# A minibinder against a bacterial ABM domain protein

Target, an ABM domain-containing protein: MYGLIGKMTATPGQRGALTAILLENLGTMPGCLSYIVSHDPADDDAVWVTEVWTDEAAHRASLQVPEVKAAIRQAMQLMATFADATVTTPVGGIGFR

Starting binder, 80 residues: SKELKFTFDGEDYTIEVRKKDENTAELILRDEDGHALPQMIIRKDPKGYSQLRNLADIFPDDNGESSDDIFKQLKDLVNQ

Here is the predicted structure of the unmutated complex.
Amino acid sequence: MYGLIGKMTATPGQRGALTAILLENLGTMPGCLSYIVSHDPADDDAVWVTEVWTDEAAHRASLQVPEVKAAIRQAMQLMATFADATVTTPVGGIGFR
Amino acid sequence: SKELKFTFDGEDYTIEVRKKDENTAELILRDEDGHALPQMIIRKDPKGYSQLRNLADIFPDDNGESSDDIFKQLKDLVNQ
Repeated sequence: MYGLIGKMTATPGQRGALTAILLENLGTMPGCLSYIVSHDPADDDAVWVTEVWTDEAAHRASLQVPEVKAAIRQAMQLMATFADATVTTPVGGIGFR
Repeated sequence: SKELKFTFDGEDYTIEVRKKDENTAELILRDEDGHALPQMIIRKDPKGYSQLRNLADIFPDDNGESSDDIFKQLKDLVNQ
């Protein structure tokens, strides 16, 4: 399994719109086992994303899906910072697969 | 040059790379009109290079550049 834990910052007032874009079309990403979007309670502009994928190749391929590319392009218009993501190796848990 | 040009989802973009300090660089995404979009601070260490890899994986375009080539170009610009 291939994991990502990241934080990004929306432009002021746009965290809700950014969140909606990130949640769009999640059910259609092949190889995505979990995709959780969270608001940071200490920073009104910050969003956390926790991802689990079957493998790194599935994650890389998802970034080239037309609907995902369109969502990324729209998200970039609402972001102040790129996602600062940490790669992990998920070893187990509940709520995915 | 301290920039990398690419096409993403049918639009032209530039990543401008600036020195921030001895151990970090600033990457600024710009649209076709030069408007500054999201930025990223990159450390010149394995964690920072992992962030460049993640970024390069987003932006391989239909012009035939691989994410590996984009990563190498970004890393070279960061280390100038």

The site ran from a helical face of the target, carrying Arg60, Gln64, Lys69, Ile72, Arg73 and Met76, through a loop around Phe82 to a strand bearing Asp84 and Ala85. The binder met it with its sheet and first helix. Every structure and change in binding described here was computed, not measured.

## The helical face and the Phe82 loop

The predicted affinity conferred by Phe8Asn, Glu11Asp, Gln51Ala and Asp57Leu trailed that of the starting binder. On the binder's first strand, Phe8 had lain against target Lys69, Ile72, Arg73 and Met76, whereas Asn8 only hydrogen-bonded to Arg73. In its first helix, Ala51 lost hydrogen bonds to target Asp84 and Ala85, and Leu57 lost a salt bridge to target Arg60. The pose shifted, and no single edit could be blamed.

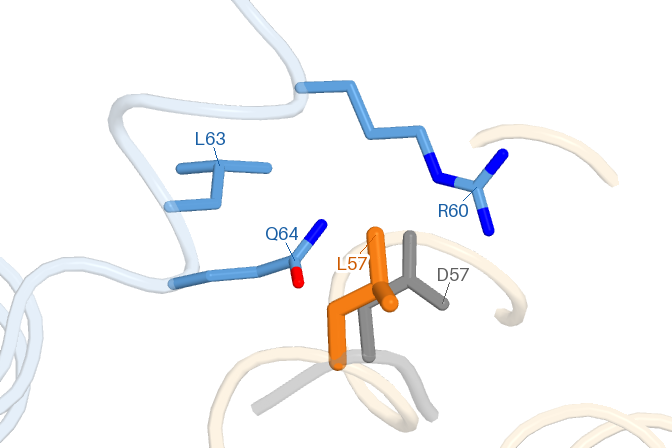
Asp57Leu near target Arg60, Leu63 and Gln64, with the old binder laid onto the new pose, the old side chain gray, the new one orange and target residues blue. In every panel, a dashed line is a polar contact in that particular model; only those that persist from model to model count as bonds in the text.

With Leu29Tyr and Lys47Ser, the binder was predicted to grip far worse. Leu29, on its third strand, had touched target Met76 and Phe82, while Lys47 had no stable partner. No reliable pose emerged, but a bulky, hydroxyl-tipped ring may have suited that greasy patch poorly.

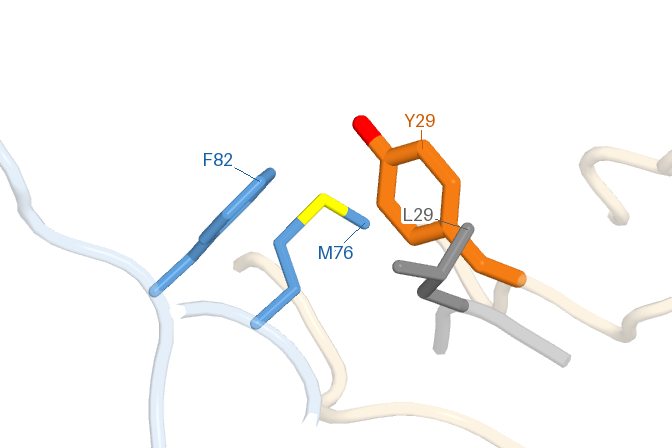
Leu29Tyr beside target Met76 and Phe82.

Computed binding after Phe8Met, Leu37Lys, Pro38Ser and Asn54His was reduced. On the binder's fourth strand, Pro38 had nestled among target Met76, Met79, Thr81 and Phe82, with Leu37 at the fringe. Making both polar plausibly cost hydrophobic contact, although the new pose was too uncertain to tell.

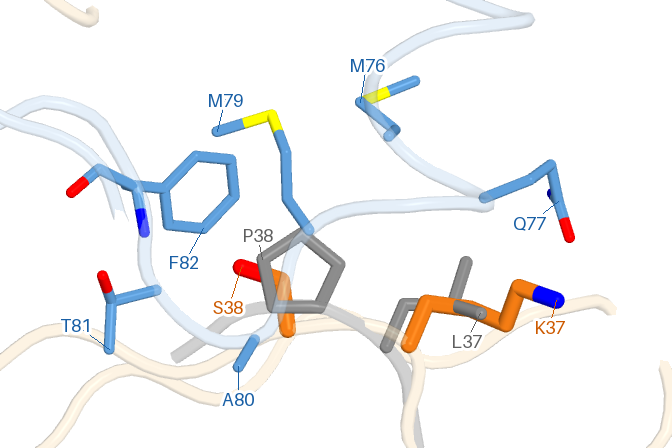
Pro38Ser and Leu37Lys, laid onto the earlier pose, near target Met76, Met79, Thr81 and Phe82.

Next came Phe8Ser with Asp57Leu, predicted to be about level with the running best. The pose shifted again. Ser8 hydrogen-bonded to target Arg73, and Leu57 lay along target Arg60, Leu63 and Gln64, perhaps offsetting the lost ring. The similar first design had fared worse, which cast some suspicion on its Gln51Ala and Glu11Asp edits.

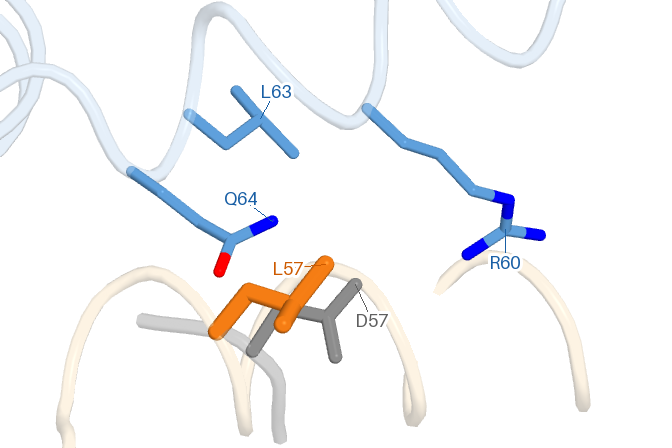
Asp57Leu near target Arg60, Leu63 and Gln64, with the old binder laid onto the new pose.

Asp57Glu, taken alone, did not appreciably change predicted binding. The longer acid kept both the salt bridge to target Arg60 and the unfavorable proximity to target Glu56, so the charge balance presumably stayed similar.

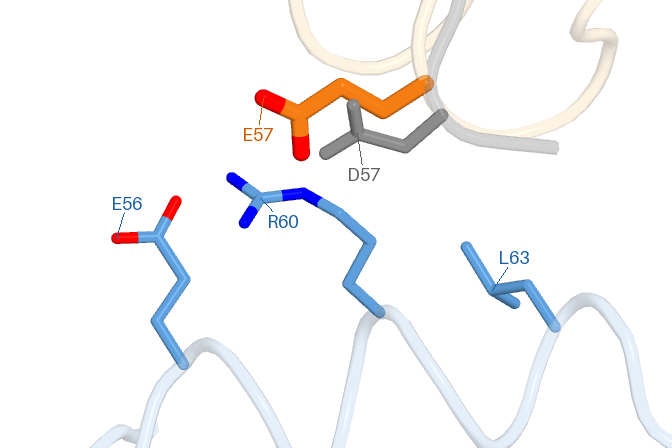
Asp57Glu with target Glu56, Arg60 and Leu63.

The modelled affinity conferred by Met40Tyr fell below that of the running best. The flexible methionine, on the binder's fourth strand, had rested against target Phe82. A rigid ring may have been harder to accommodate, but there was no dependable pose to confirm it.

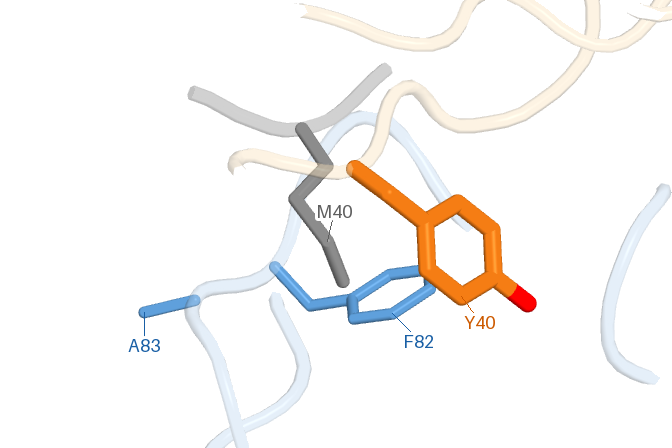
Met40Tyr beside target Phe82 and Ala83.

With Phe8Tyr, Asp9Glu, Lys47Met and Leu55Phe, the binder was expected to hold the target less well. Tyr8 still reached target Lys69 and Met76 but lost Ile72 and Arg73, and the neighboring loop acid switched its salt bridge from target Arg73 to Lys69. Phe55 kept contact with target Phe82, and Met47 merely grazed target Thr86. The retreat from Arg73 was one plausible cause.

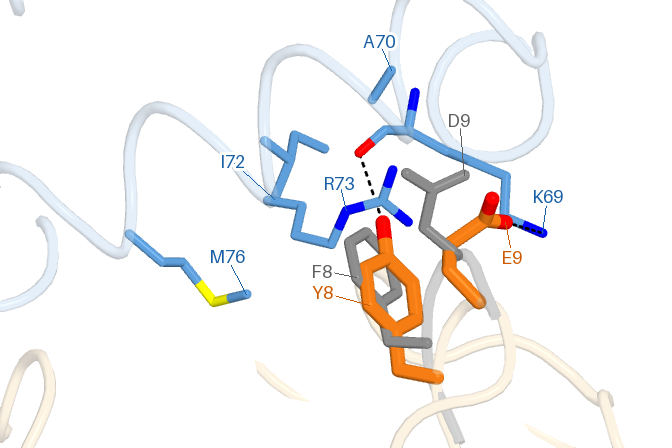
Phe8Tyr and Asp9Glu with target Lys69, Ile72, Arg73 and Met76.

Predicted binding after Pro38Phe was weaker. The new ring kept target Met76 and Met79 but exchanged Thr81 and Phe82 for Ala80, and binder Leu29 also lost touch with Phe82. Compact proline apparently fitted this loop better.

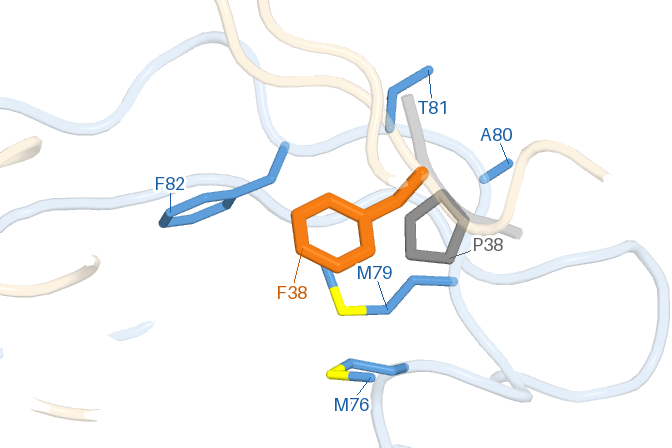
Pro38Phe among target Met76, Met79, Ala80, Thr81 and Phe82.

Then came Gln39Ser, predicted to be tighter than the running best. Both residues paired the binder's fourth strand with target Ala80 and Phe82 through backbone hydrogen bonds, so the contacts did not explain the gain. This design replaced the starting binder as the running best.

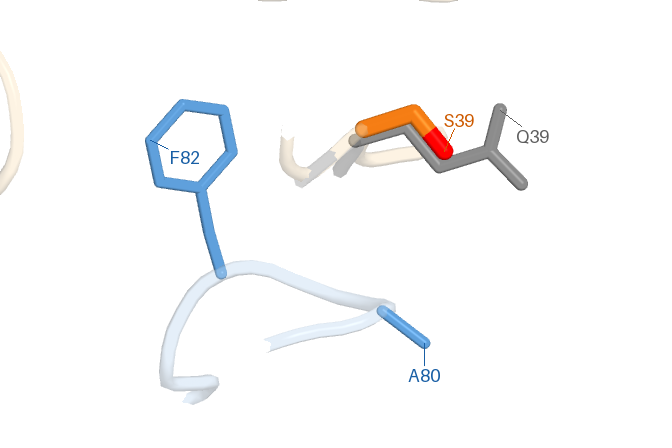
Gln39Ser alongside target Ala80 and Phe82.

## Around the binder's first helix and the following loop

Leu55Glu and Pro60Leu together hurt predicted binding badly. Glu55 still lay against target Phe82, putting a carboxylate on a nonpolar ring, where shedding water was probably costly. Leu60 lost the proline's glancing contact with target Gln64, and binder Gln51 lost its hydrogen bond to target Ala85. Either edit could have contributed.

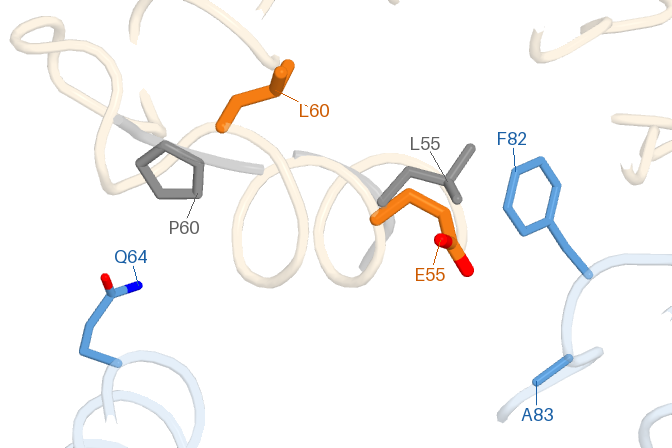
Leu55Glu and Pro60Leu with target Gln64, Phe82 and Ala83.

The computed affinity conferred by Leu29Phe and Asn54Val trailed that of the running best. Phe29 kept target Phe82 but lost Met76, and valine could not replace the hydrogen bond from Asn54 to the backbone of target Ala85. Binder Ser39 also lost its backbone bond to target Ala80, suggesting disturbed strand pairing.

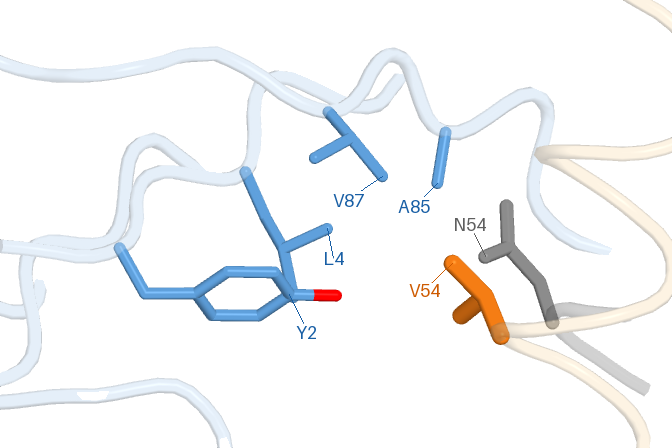
Asn54Val near target Tyr2, Leu4, Ala85 and Val87.

With Pro60Ala, the binder was predicted to grip better, and the edit was carried forward. Where proline had only brushed target Gln64, binder Ala60 and Asp62 now made backbone hydrogen bonds with it. Replacing proline frees a backbone amide and relaxes the chain, which may have let this loop settle.

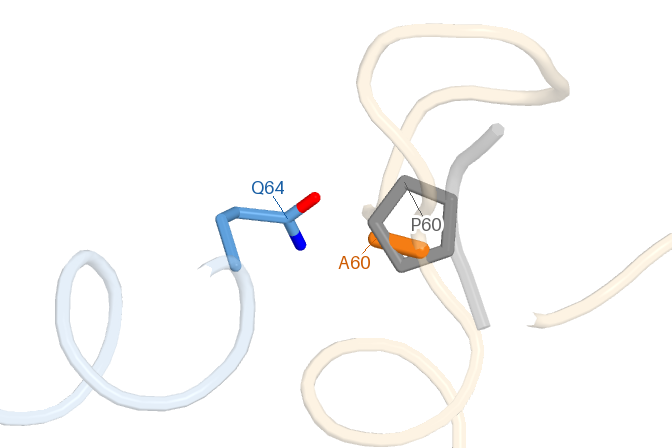
Pro60Ala beside target Gln64.

## The binder's sheet

Modelled binding after Met40Ile was sharply reduced. Methionine had by now reached both target Phe82 and Asp84, and the shorter, branched isoleucine held neither. Binder Pro38 also came away from target Met76 and Phe82, and binder Leu29 from Met76. New contacts elsewhere apparently could not compensate for this looser hydrophobic center.

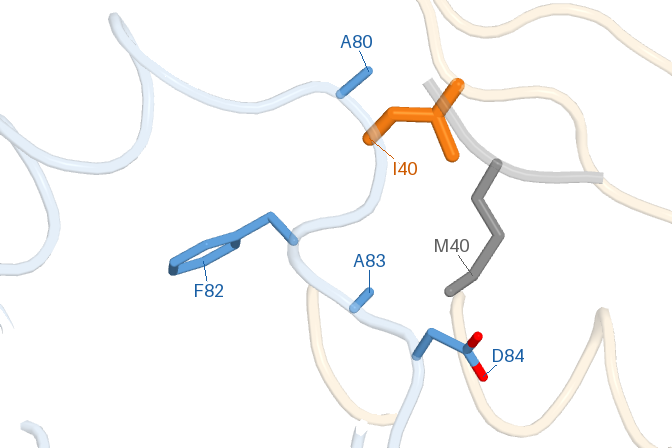
Met40Ile near target Ala80, Phe82, Ala83 and Asp84.

Phe8Trp with Asn54Gln came out tighter than the running best in the prediction, and both edits were kept. Trp8 offered a larger ring to the same target residues, Lys69, Ile72, Arg73 and Met76, while binder Asp9 gained a backbone hydrogen bond with Arg73. Gln54 retained the bond to target Ala85 and also leaned against it. Either edit could have supplied the gain.

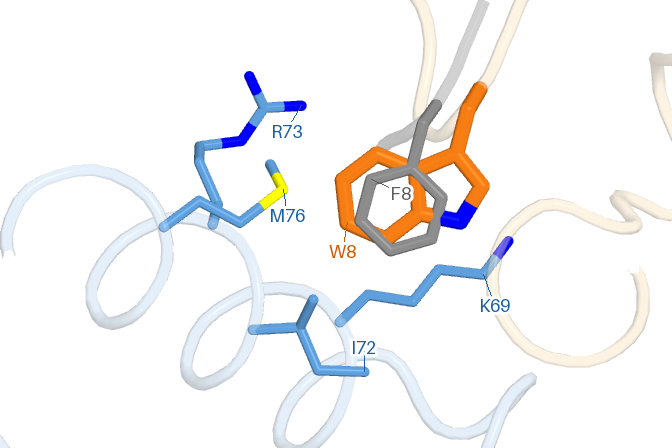
Phe8Trp against target Lys69, Ile72, Arg73 and Met76.

The paired reversions Trp8Phe and Ser39Gln hurt predicted binding. Both positions kept their partners, although binder Asp9 lost its backbone bond with target Arg73. Since Ser39 had already helped alone, this did not establish the tryptophan's own contribution.

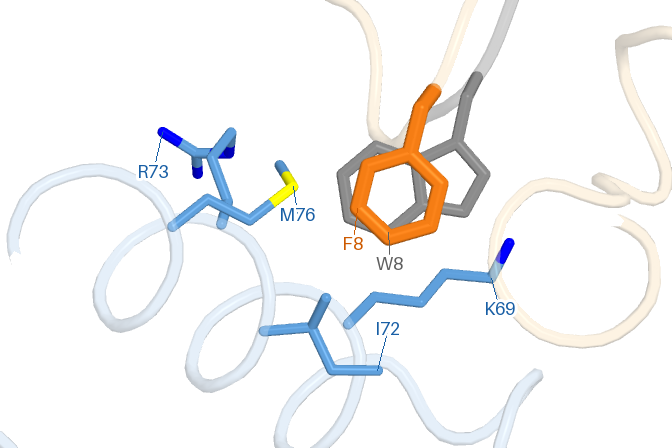
Trp8Phe against target Lys69, Ile72, Arg73 and Met76.

The predicted affinity conferred by Tyr13Asp fell far short of the running best. On the binder's second strand, tyrosine had covered target Met76 and hydrogen-bonded to target Arg73. Aspartate formed a salt bridge with that arginine, but binder Asp9 lost its own. The edit seemed to relocate a charge pair while giving up nonpolar cover.

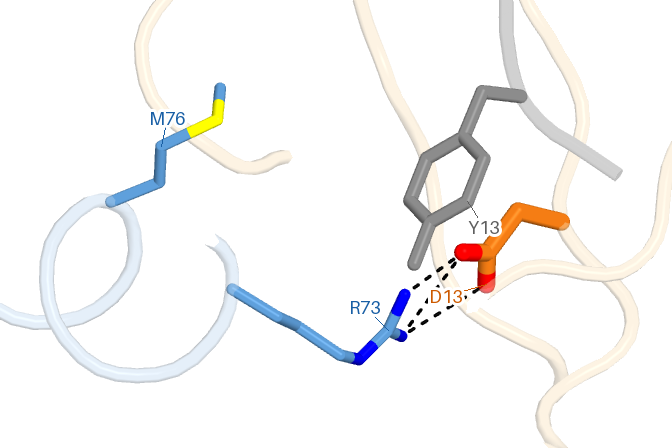
Tyr13Asp with target Arg73 and Met76.

With Lys2Asn, Met40Ile, Ile42Val and Phe71Tyr, the binder was modelled as gripping better, and all four edits joined the running best. Only Ile40 made steady contact, this time reaching target Phe82, while binder Lys47 and Gln51 gained hydrogen bonds to the backbone of target Ala85. Met40Ile alone had been very costly, so context evidently mattered. The smaller Val42 on the same strand may have made room, but no design tested that separately.

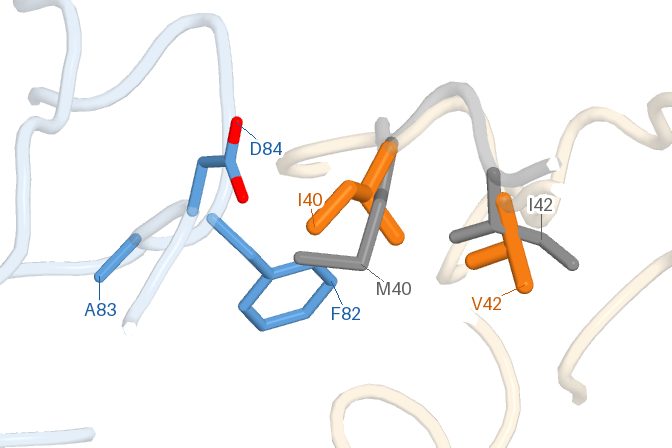
Met40Ile and Ile42Val with target Phe82, Ala83 and Asp84.

## The target's Asp84 strand and the periphery

Expected binding after Ser50Val and Gln51Lys was reduced. Ser50 had only skimmed target Val87, but Gln51 had hydrogen-bonded to target Asp84 and the backbones of Ala83 and Ala85. Lys51 offered just a salt bridge to Asp84, while binder Lys47 lost its own bridge there. An amide, able to both donate and accept hydrogen bonds, probably suited this spot better.

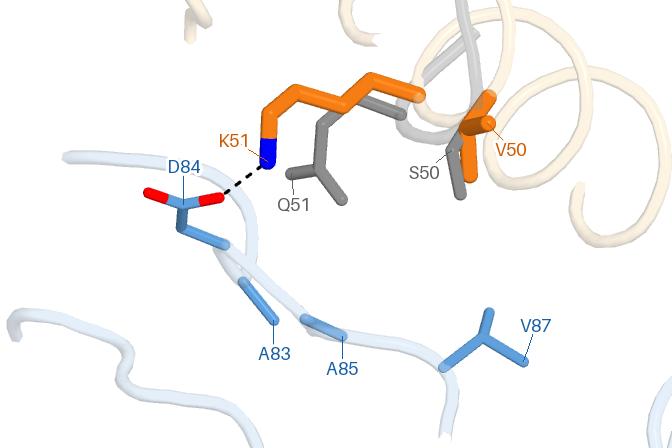
Gln51Lys and Ser50Val near target Ala83, Asp84, Ala85 and Val87.

Glu65Leu was predicted to be indistinguishable from the running best and was not kept. Neither side chain at this binder loop position engaged the target, and the loss of a salt bridge between binder Glu11 and target Arg73 carried no evident cost.

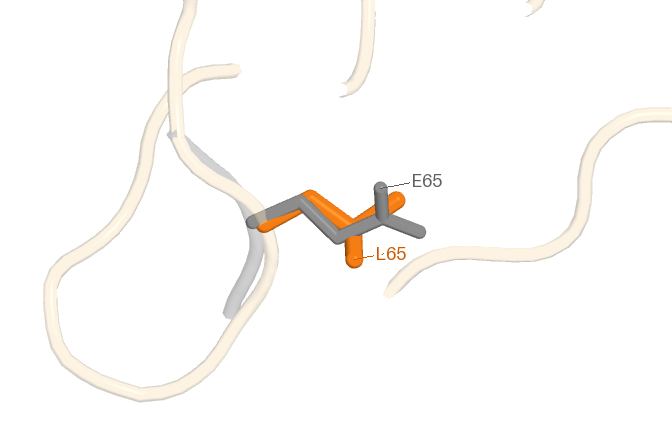
Glu65Leu, with no target residue close enough to draw.

## The whole interface

The best design carried Lys2Asn, Phe8Trp, Gln39Ser, Met40Ile, Ile42Val, Asn54Gln, Pro60Ala and Phe71Tyr. It was predicted to bind far better than the start, with a confidently modelled interface.

Final binder: SNELKFTWDGEDYTIEVRKKDENTAELILRDEDGHALPSIIVRKDPKGYSQLRQLADIFADDNGESSDDIYKQLKDLVNQ

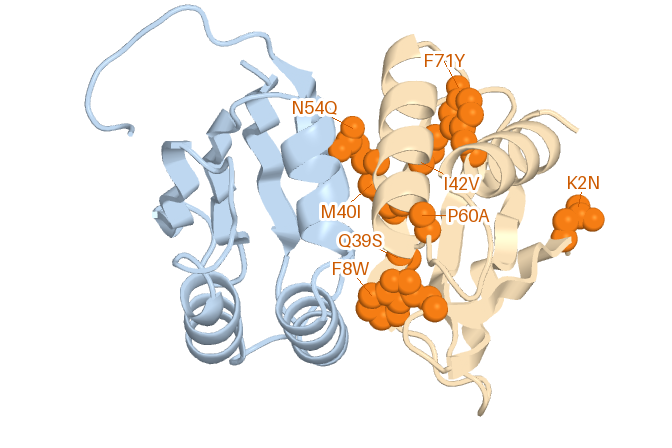
The final complex, with the target pale blue, the binder pale orange and side chains that differ from the start as orange spheres.

The predictions favored a close hydrophobic fit over target Met76 and Phe82, supplied by binder Leu29, Pro38, Leu55, Phe59 and an aliphatic residue at 40, where isoleucine worked only alongside other edits. Serine was preferred to glutamine at binder position 39, whose backbone paired with the target loop, and alanine to proline at 60. Around this center, the best design set an aromatic Trp8 and acidic Asp9 against target Lys69 and Arg73, and the Gln51 amide against the target's Asp84 strand. Binder position 57 accepted either acid, and 65 tolerated leucine.

The predictions argued against aromatic rings at binder positions 38 and 40 and against aspartate in place of Tyr13. Less certainly, because the edits came in groups, they also disfavored rings at 29, a charge at 55 and loss of the hydrogen-bonding amides at 51 and 54.